User: Which surface does this minibinder cover on its target, an ArsR family bacterial regulatory protein from Pseudomonadota?

Target sequence: MVNNNSPQLDALFQALSDPTRRSMLQALARQPLKVGELAAPFRMSLAAASKHIKVLEGAGLIRREVEGRTHTCHLKAAPMHAGLEWIRHYERFWNSRLDALEALLEADDAAPSIAPPTPTPPASPKRRKRKNKE

Starting binder: DEDDDDEDDIEIIYEILEELAKEFFEFTENMMELLEDLAESSEDGEDFFSEFLSFLARIYSRIYSILKKLKRKQ

Folding the sequences together gives this model.
């Protein structure tokens, strides 16, 4: 049961819960920006901007490139791909549960299939709720 | 004689489906608020939200299909 508890996904959604951080990511999607340039549209101190940037860095959504005294922030696309892969993985999880339920319906009432090894014996497990077979 | 057992089996399957749908609904409700904000902020967020909505539609379609099969077995 796992993917609801993925630390990568949790960090991604925590990072994306703040409108300022989402706007910072959109700006970086267009081009890399120095920390001051990234902060400028938001009328906040550089210290406040640095805290947002650290949250984005911790989620893996940006990296810093340091050249001398200059820190340039770059968007990392990998966590966004991880979010899409999580959707696909979670979809497989749900389909698996729904497939199992659907198979139970078909085994109970469907025409014989090539999988007779669960031959519908009178005491199949799916009827066990009411049958007191030894 | 077996009519009672068939009705019990269908009720169990309906209960399981209902519980699965409830879990899915609670999960999607929690996610919608976050993803709507993301979609308002960026085109990448809009794409992610669109993929999430497509995912929702596919799972609901599966649930509906199973409901139709349950009704036909009555």
């Amino acid at each position: 049961m796992v993917n609801n508890n993925s630390p990568q996904l949790d960090a991604l959604f925590q990072a994306l819960s703040d409108p300022t951080r989402r706007s910072m990511l959109q700006a970086l999607a267009r081009q890399p920006l120095k920390v001051g340039e990234l902060a400028a549209p938001f009328r906040m101190s550089l210290a406040a901007a640095s805290k947002h940037i650290k949250v984005l860095e911790g989620a893996g959504l940006i990296r810093r490139e340091v050249e001398g005294r200059t820190h340039t922030c770059h968007l990392k696309a990998a966590p966004m791909h991880a979010g899409l892969e999580w959707i696909r993985h979670y979809e497989r999880f749900w389909n698996s549960r729904l497939d199992a339920l659907e198979a139970l319906l078909e085994a109970d009432d469907a025409a014989p299939s090539i999988a007779p090894p669960t031959p519908t014996p009178p005491a199949s497990p799916k009827r066990r709720k009411r049958k007191n077979k030894e | 004689d077996e009519d009672d057992d068939d009705e019990d089996d269908i009720e169990i399957i309906y209960e399981i489906l209902e519980e699965l749908a409830k879990e899915f609904f609670e999960f999607t409700e929690n996610m919608m608020e976050l993803l709507e904000d993301l979609a308002e902020s960026s085109e990448d967020g809009e794409d992610f939200f669109s993929e999430f909505l497509s995912f929702l539609a596919r799972i609901y379609s599966r649930i509906y299909s199973i409901l139709k099969k349950l009704k036909r077995k009555q």

Advisor: The surface in question is mostly helical, with hydrophobic and charged side chains intermixed, though the starting binder has no reliable placement on it. The structures are computed, and every effect on binding reflects a prediction model's assessment of the interface, with nothing measured. Each round mutates the best design so far, called the reference, and is compared with it.

User: What does p.Ser42Phe do in the binder's loop?

Advisor: It is predicted to be neutral, so the start remains the reference. Neither the small polar serine nor the aromatic ring gives a settled binding position, leaving no contacts to interpret.

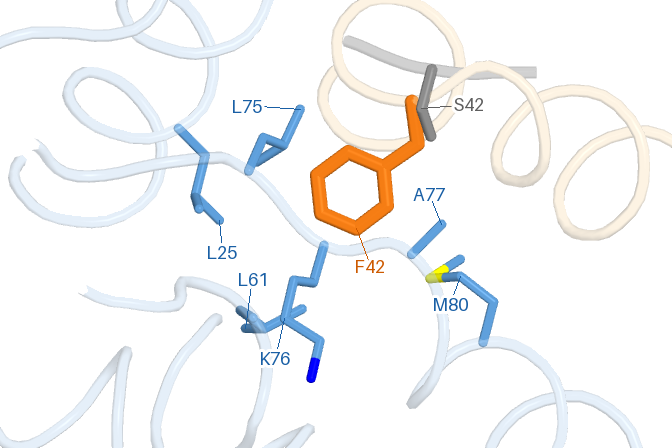
Binder p.Ser42Phe (old side chain gray, new orange) with target Leu25, Leu61, Leu75 and Met80 (blue), the old binder laid onto the new pose. The close-ups each come from a single predicted structure, whose polar contacts are dashed; only those that persist from model to model count as bonds in the text.

User: And p.Leu17Asp with p.Leu38Phe, in the first helix?

Advisor: The pair scores below the reference and is dropped. Placement is uncertain before and after. Aspartate is a poorer helix former than leucine, which may matter, but the two mutations cannot be separated.

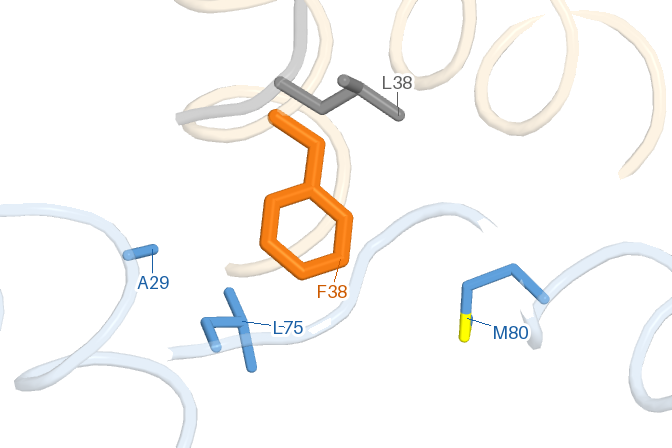
Binder p.Leu38Phe with target Ala29, Leu75 and Met80, the old binder superposed on the new pose.

User: What about p.Asp9Arg, early in that helix?

Advisor: The predicted effect is positive, and this becomes the reference. The binder now takes a defined position, with its Arg9 resting against target Asp108 in a salt bridge. The original aspartate would plausibly be repelled by this acidic stretch.

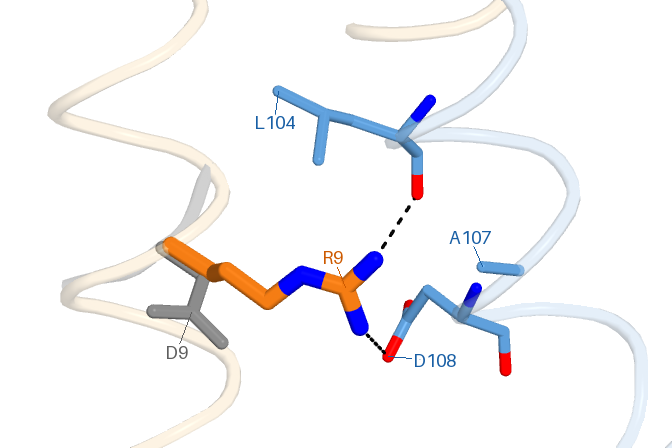
Binder p.Asp9Arg with target Leu104, Ala107 and Asp108, the old binder superposed on the new pose.

User: How does p.Asn30Lys fare?

Advisor: It is predicted to be deleterious and is not kept. Binder Asn30, in the first helix, lies against target Arg22, whereas the lysine variant cannot be placed reliably. Repulsion between neighbouring positive charges is a likely reason.

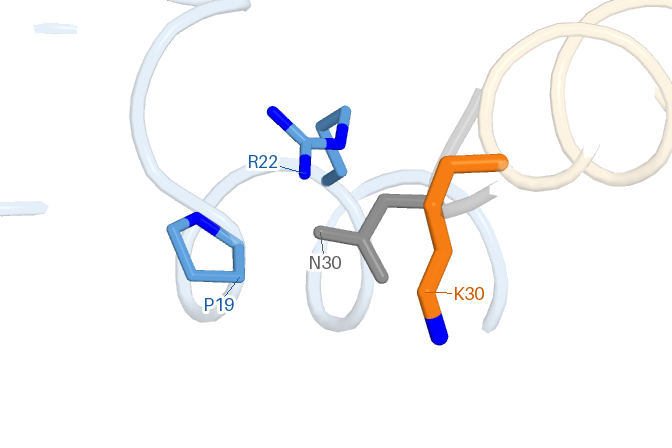
Binder p.Asn30Lys with target Pro19 and Arg22.

User: What follows from p.Leu34Glu plus p.Lys73Arg?

Advisor: The modelled interface deteriorates, so the reference stands. Binder Leu34, in the first helix, meets target Arg22, Leu25 and Gln26. Binder Lys73, in the second, touches target Leu105 and pairs with Asp108 and Asp109. The variant loses its defined position. Charging a hydrophobic contact could be costly, but either mutation may be responsible.

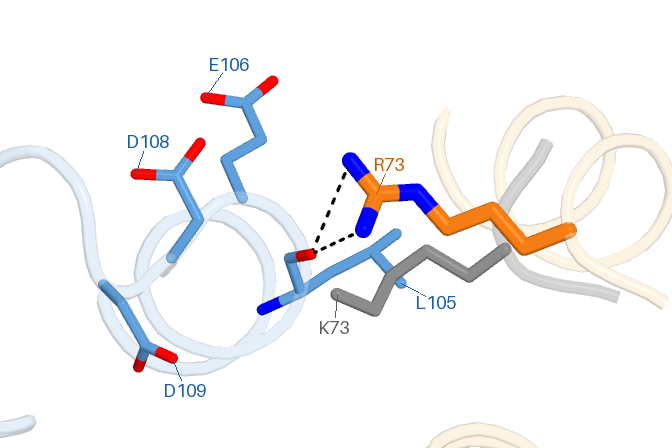
Binder p.Lys73Arg with target Leu105, Glu106, Asp108 and Asp109.

User: And the charge reversal p.Glu15Lys?

Advisor: It scores level with the reference and is left behind. Neither side chain at this first-helix position holds a contact with the target, which probably explains the tolerance. Binder Ile59 loses touch with target Trp94 at no apparent cost.

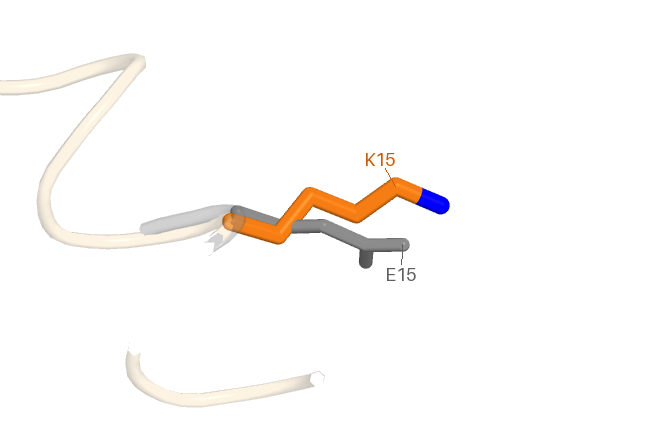
Binder p.Glu15Lys, with no target residue near enough to draw.

User: What about p.Ile13Val together with p.Glu33Asp?

Advisor: The predicted effect is neutral, and neither is retained. In the binder's first helix, Val13 meets target Leu101, Leu104 and Leu105 just as isoleucine does, so a smaller hydrophobic group seems sufficient. Binder Glu33 has a backbone hydrogen bond to target Gln26, which Asp33 only grazes.

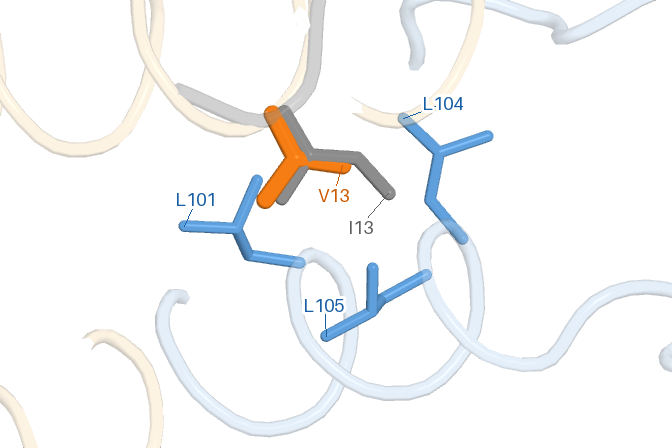
Binder p.Ile13Val with target Leu101, Leu104 and Leu105, the old binder superposed on the new pose.

User: How does the round with p.Arg9Ile and p.Phe24Ile go?

Advisor: It is predicted to diminish binding and is discarded. In the reference, binder Arg9 pairs with target Asp108 and binder Phe24 leans on target Trp94; the variant has no dependable placement. Isoleucine supplies neither a charge nor a ring, so either loss could matter.

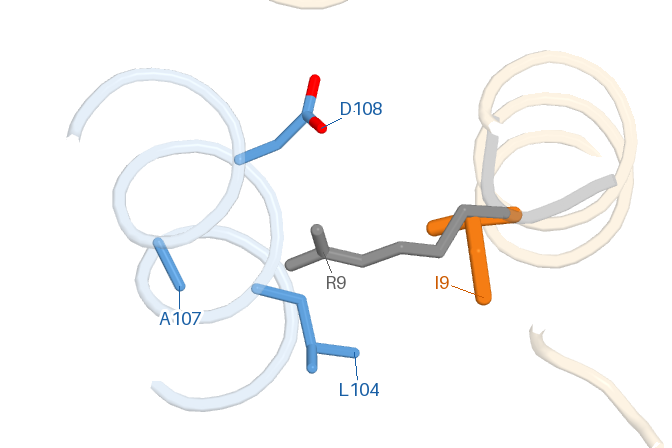
Binder p.Arg9Ile with target Leu104, Ala107 and Asp108, the variant superposed on the earlier pose.

User: And p.Phe24Val alone?

Advisor: This scores below the reference, so phenylalanine stays. The defined position disappears with this single first-helix mutation. Valine is probably too short to replace the ring against target Trp94, and its branching suits helices less well.

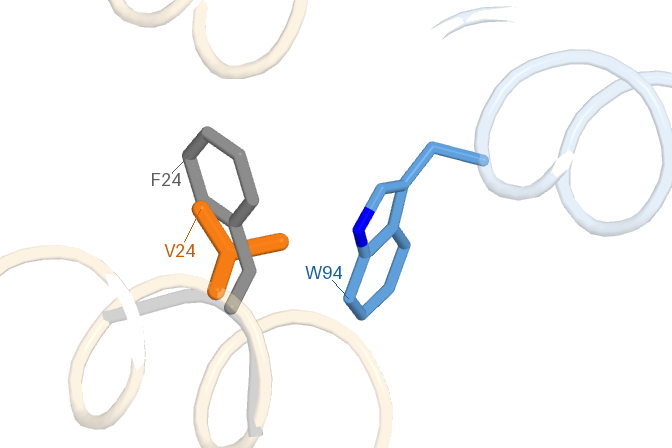
Binder p.Phe24Val with target Trp94, the variant superposed on the earlier pose.

User: What does p.Phe52Leu do in the second helix?

Advisor: The predicted effect is negative, and the reference is unchanged. Binder Phe52 sits against target Ile87, while the leucine variant has no clear position. Both residues are hydrophobic, suggesting that the ring's size or shape matters.

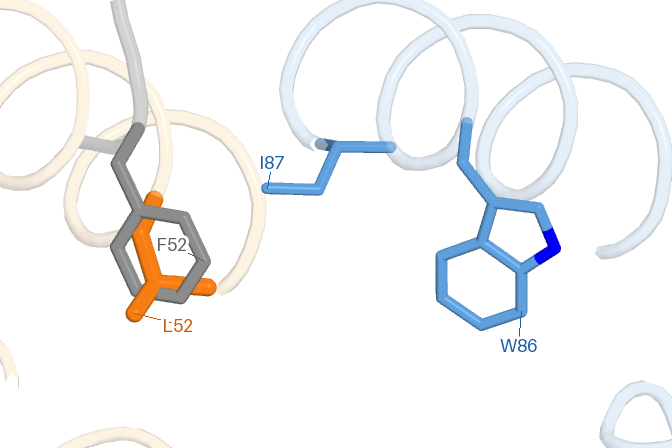
Binder p.Phe52Leu with target Trp86 and Ile87.

User: What about p.Ser41Ile with p.Ser42Phe, where the first helix meets the loop?

Advisor: The modelled interface improves, and both are carried forward. Binder Ser41 only brushes target Ala29, and Ser42 has no lasting partner. Now Ile41 nestles against target Leu25, Gln26 and Leu75, and Phe42 against target Leu75, Ala77 and Met80, apparently covering a hydrophobic patch that the serines leave open.

The binder also shifts: its Phe27 moves from target Trp86 to Trp94, its Glu33 trades target Gln26 for a salt bridge with Arg128, and its Leu34 leaves target Leu25. Phe42 alone is neutral in the starting design, but that background differs, so neither mutation earns sole credit.

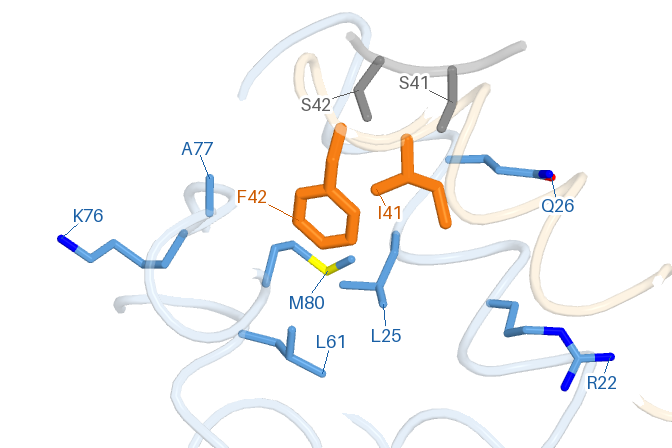
Binder p.Ser41Ile and p.Ser42Phe with target Leu25, Gln26, Ala77 and Met80, the old binder superposed on the new pose.

User: How does p.Leu17Pro fare?

Advisor: It is predicted to be strongly deleterious and is rejected. Binder Leu17 contacts target Leu101, and with proline the placement becomes unreliable. Proline lacks the backbone amide hydrogen that a helix uses, so it probably distorts the first helix too.

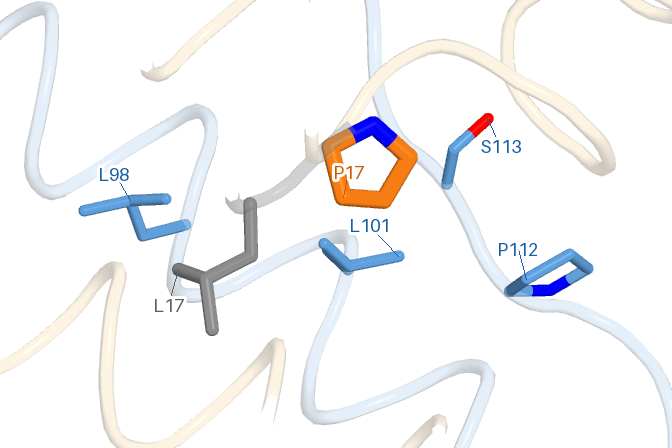
Binder p.Leu17Pro with target Leu98, Leu101, Pro112 and Ser113.

User: And p.Asn30Ser?

Advisor: Predicted binding is about the same, and asparagine stays. Binder Asn30 now only skims target Ser124, Pro125 and Arg127, and serine has no persistent contact. Binder Met31 and Phe48 gain target Trp86, while Phe48 leaves target Leu84 and binder Glu33 loses its bridge to target Arg128. A small neutral residue seems tolerable here, unlike lysine in the earlier pose.

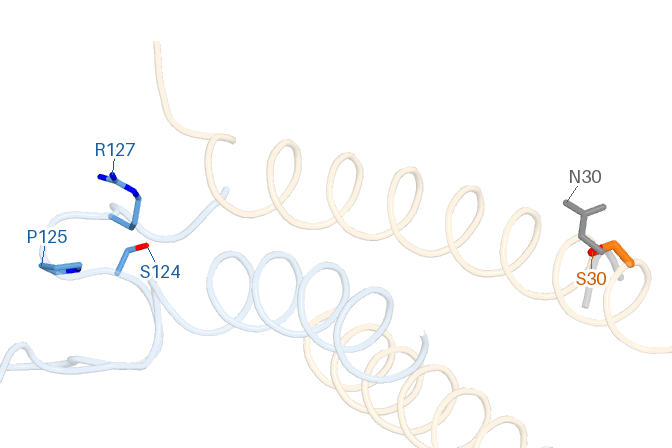
Binder p.Asn30Ser with target Ser124, Pro125 and Arg127.

User: What does p.Phe48Met do, early in the second helix?

Advisor: It is predicted to boost binding and joins the reference. Both side chains meet target Met80 and Gly83, but methionine exchanges Leu84 for Trp86 and Ile87. Its flexible chain may follow this helical surface better than a rigid ring. Binder Glu51 also reaches target Ile87, though close to the like-charged Glu91, and binder Leu38 loses target Met80.

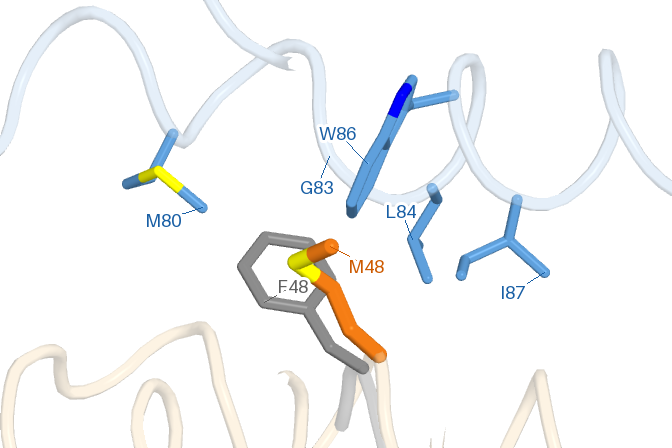
Binder p.Phe48Met with target Met80, Gly83, Leu84, Trp86 and Ile87.

User: What about p.Asp37Lys, in the first helix?

Advisor: It scores far below the reference and is dropped. Binder Asp37 forms salt bridges with target Arg22 and Arg128 and a hydrogen bond to Gln26. Lysine gives these up and touches target Leu16, presumably repelled by the arginines. Binder Phe27, Met31 and Leu34 lose target Trp94, Tyr90 and Arg22 respectively, although Leu34 gains target Phe13.

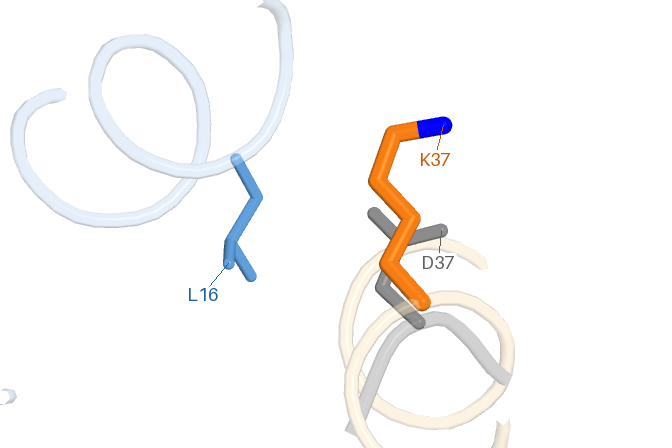
Binder p.Asp37Lys with target Leu16, the old binder superposed on the new pose.

User: And p.Glu23Asn, in the same helix?

Advisor: The modelled interface deteriorates, so glutamate stays. Binder Glu23 lies along target Trp94 and forms a salt bridge with Arg97, whereas asparagine touches target Pro119 instead. It probably lacks both the reach and the charge for that site. Binder Met31 also loses target Tyr90, and binder Phe52 loses target Ile87.

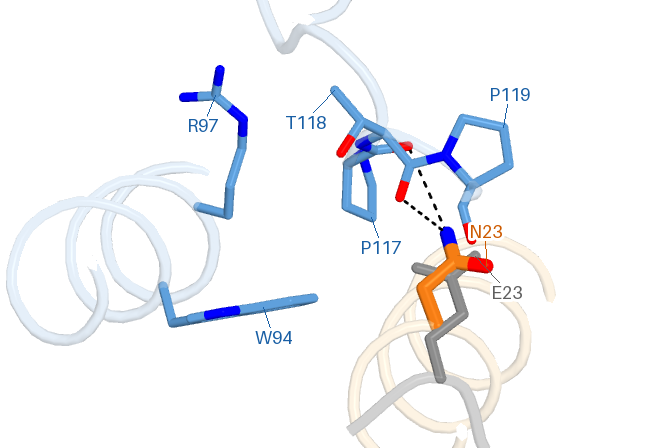
Binder p.Glu23Asn with target Trp94, Arg97 and Pro119.

User: How does p.Lys69Arg fare, late in the second helix?

Advisor: It is predicted to be beneficial and is kept. Both residues bridge to target Glu102 and Glu106 and rest on Leu105, so the local contacts do not explain the gain. Farther away, binder Asp44 picks up target Met80 and a hydrogen bond to the backbone of target His81.

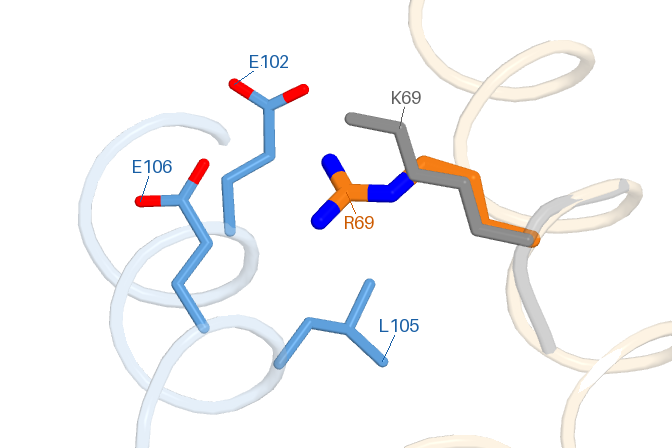
Binder p.Lys69Arg with target Glu102, Leu105 and Glu106.

User: What does p.Ile13Tyr do?

Advisor: The predicted effect is neutral, and isoleucine remains. Tyrosine keeps target Leu104 and Leu105 but swaps Leu101 for Asp108. Binder Ile66 takes up target Leu101, while binder Arg69 loses its bridges to target Glu102 and Glu106. The gains and losses may cancel.

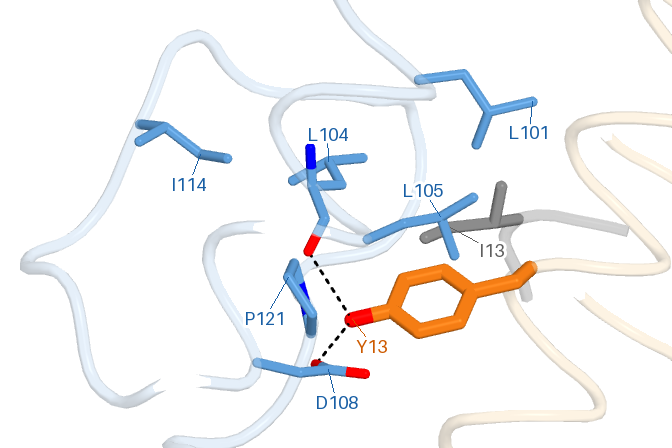
Binder p.Ile13Tyr with target Leu101, Leu104, Leu105 and Asp108.

User: Which design is best overall?

Advisor: The one carrying p.Asp9Arg, p.Ser41Ile, p.Ser42Phe, p.Phe48Met and p.Lys69Arg. It scores far above the start, and its interface is predicted with confidence.

Its sequence: DEDDDDEDRIEIIYEILEELAKEFFEFTENMMELLEDLAEIFEDGEDMFSEFLSFLARIYSRIYSILKRLKRKQ

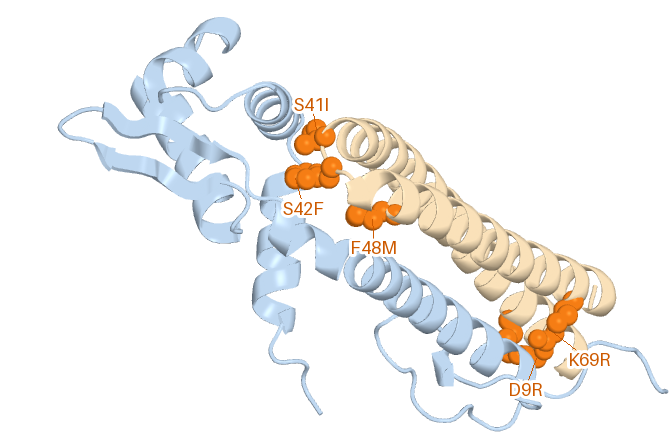
The whole final complex, with the target pale blue, the binder pale orange and side chains that differ from the start as orange spheres.

User: What does this target want from a binder?

Advisor: The predictions favor a long hydrophobic face. Binder Ile13 and Leu17 meet the leucines around target Leu101, with valine or tyrosine also tolerated at position 13. Rings are preferred at binder positions 24 and 52, against target Trp94 and Ile87, while methionine outdoes phenylalanine at position 48. Binder Ile41 and Phe42, favored as a pair, cover the patch around target Leu25 and Leu75.

Around that face, they favor complementary charge: binder Arg9 and Arg69 toward the target's acidic stretch, and binder Glu23 and Asp37 opposite target Arg97 and Arg22. In the final model, Arg9 hydrogen-bonds to the backbone of target Leu104, Ala107 and Asp109, so its value may extend beyond charge.

They disfavor lysine at binder positions 30 and 37, proline at helical position 17, smaller aliphatic residues in place of Phe24 or Phe52, and a short neutral side chain in place of Glu23.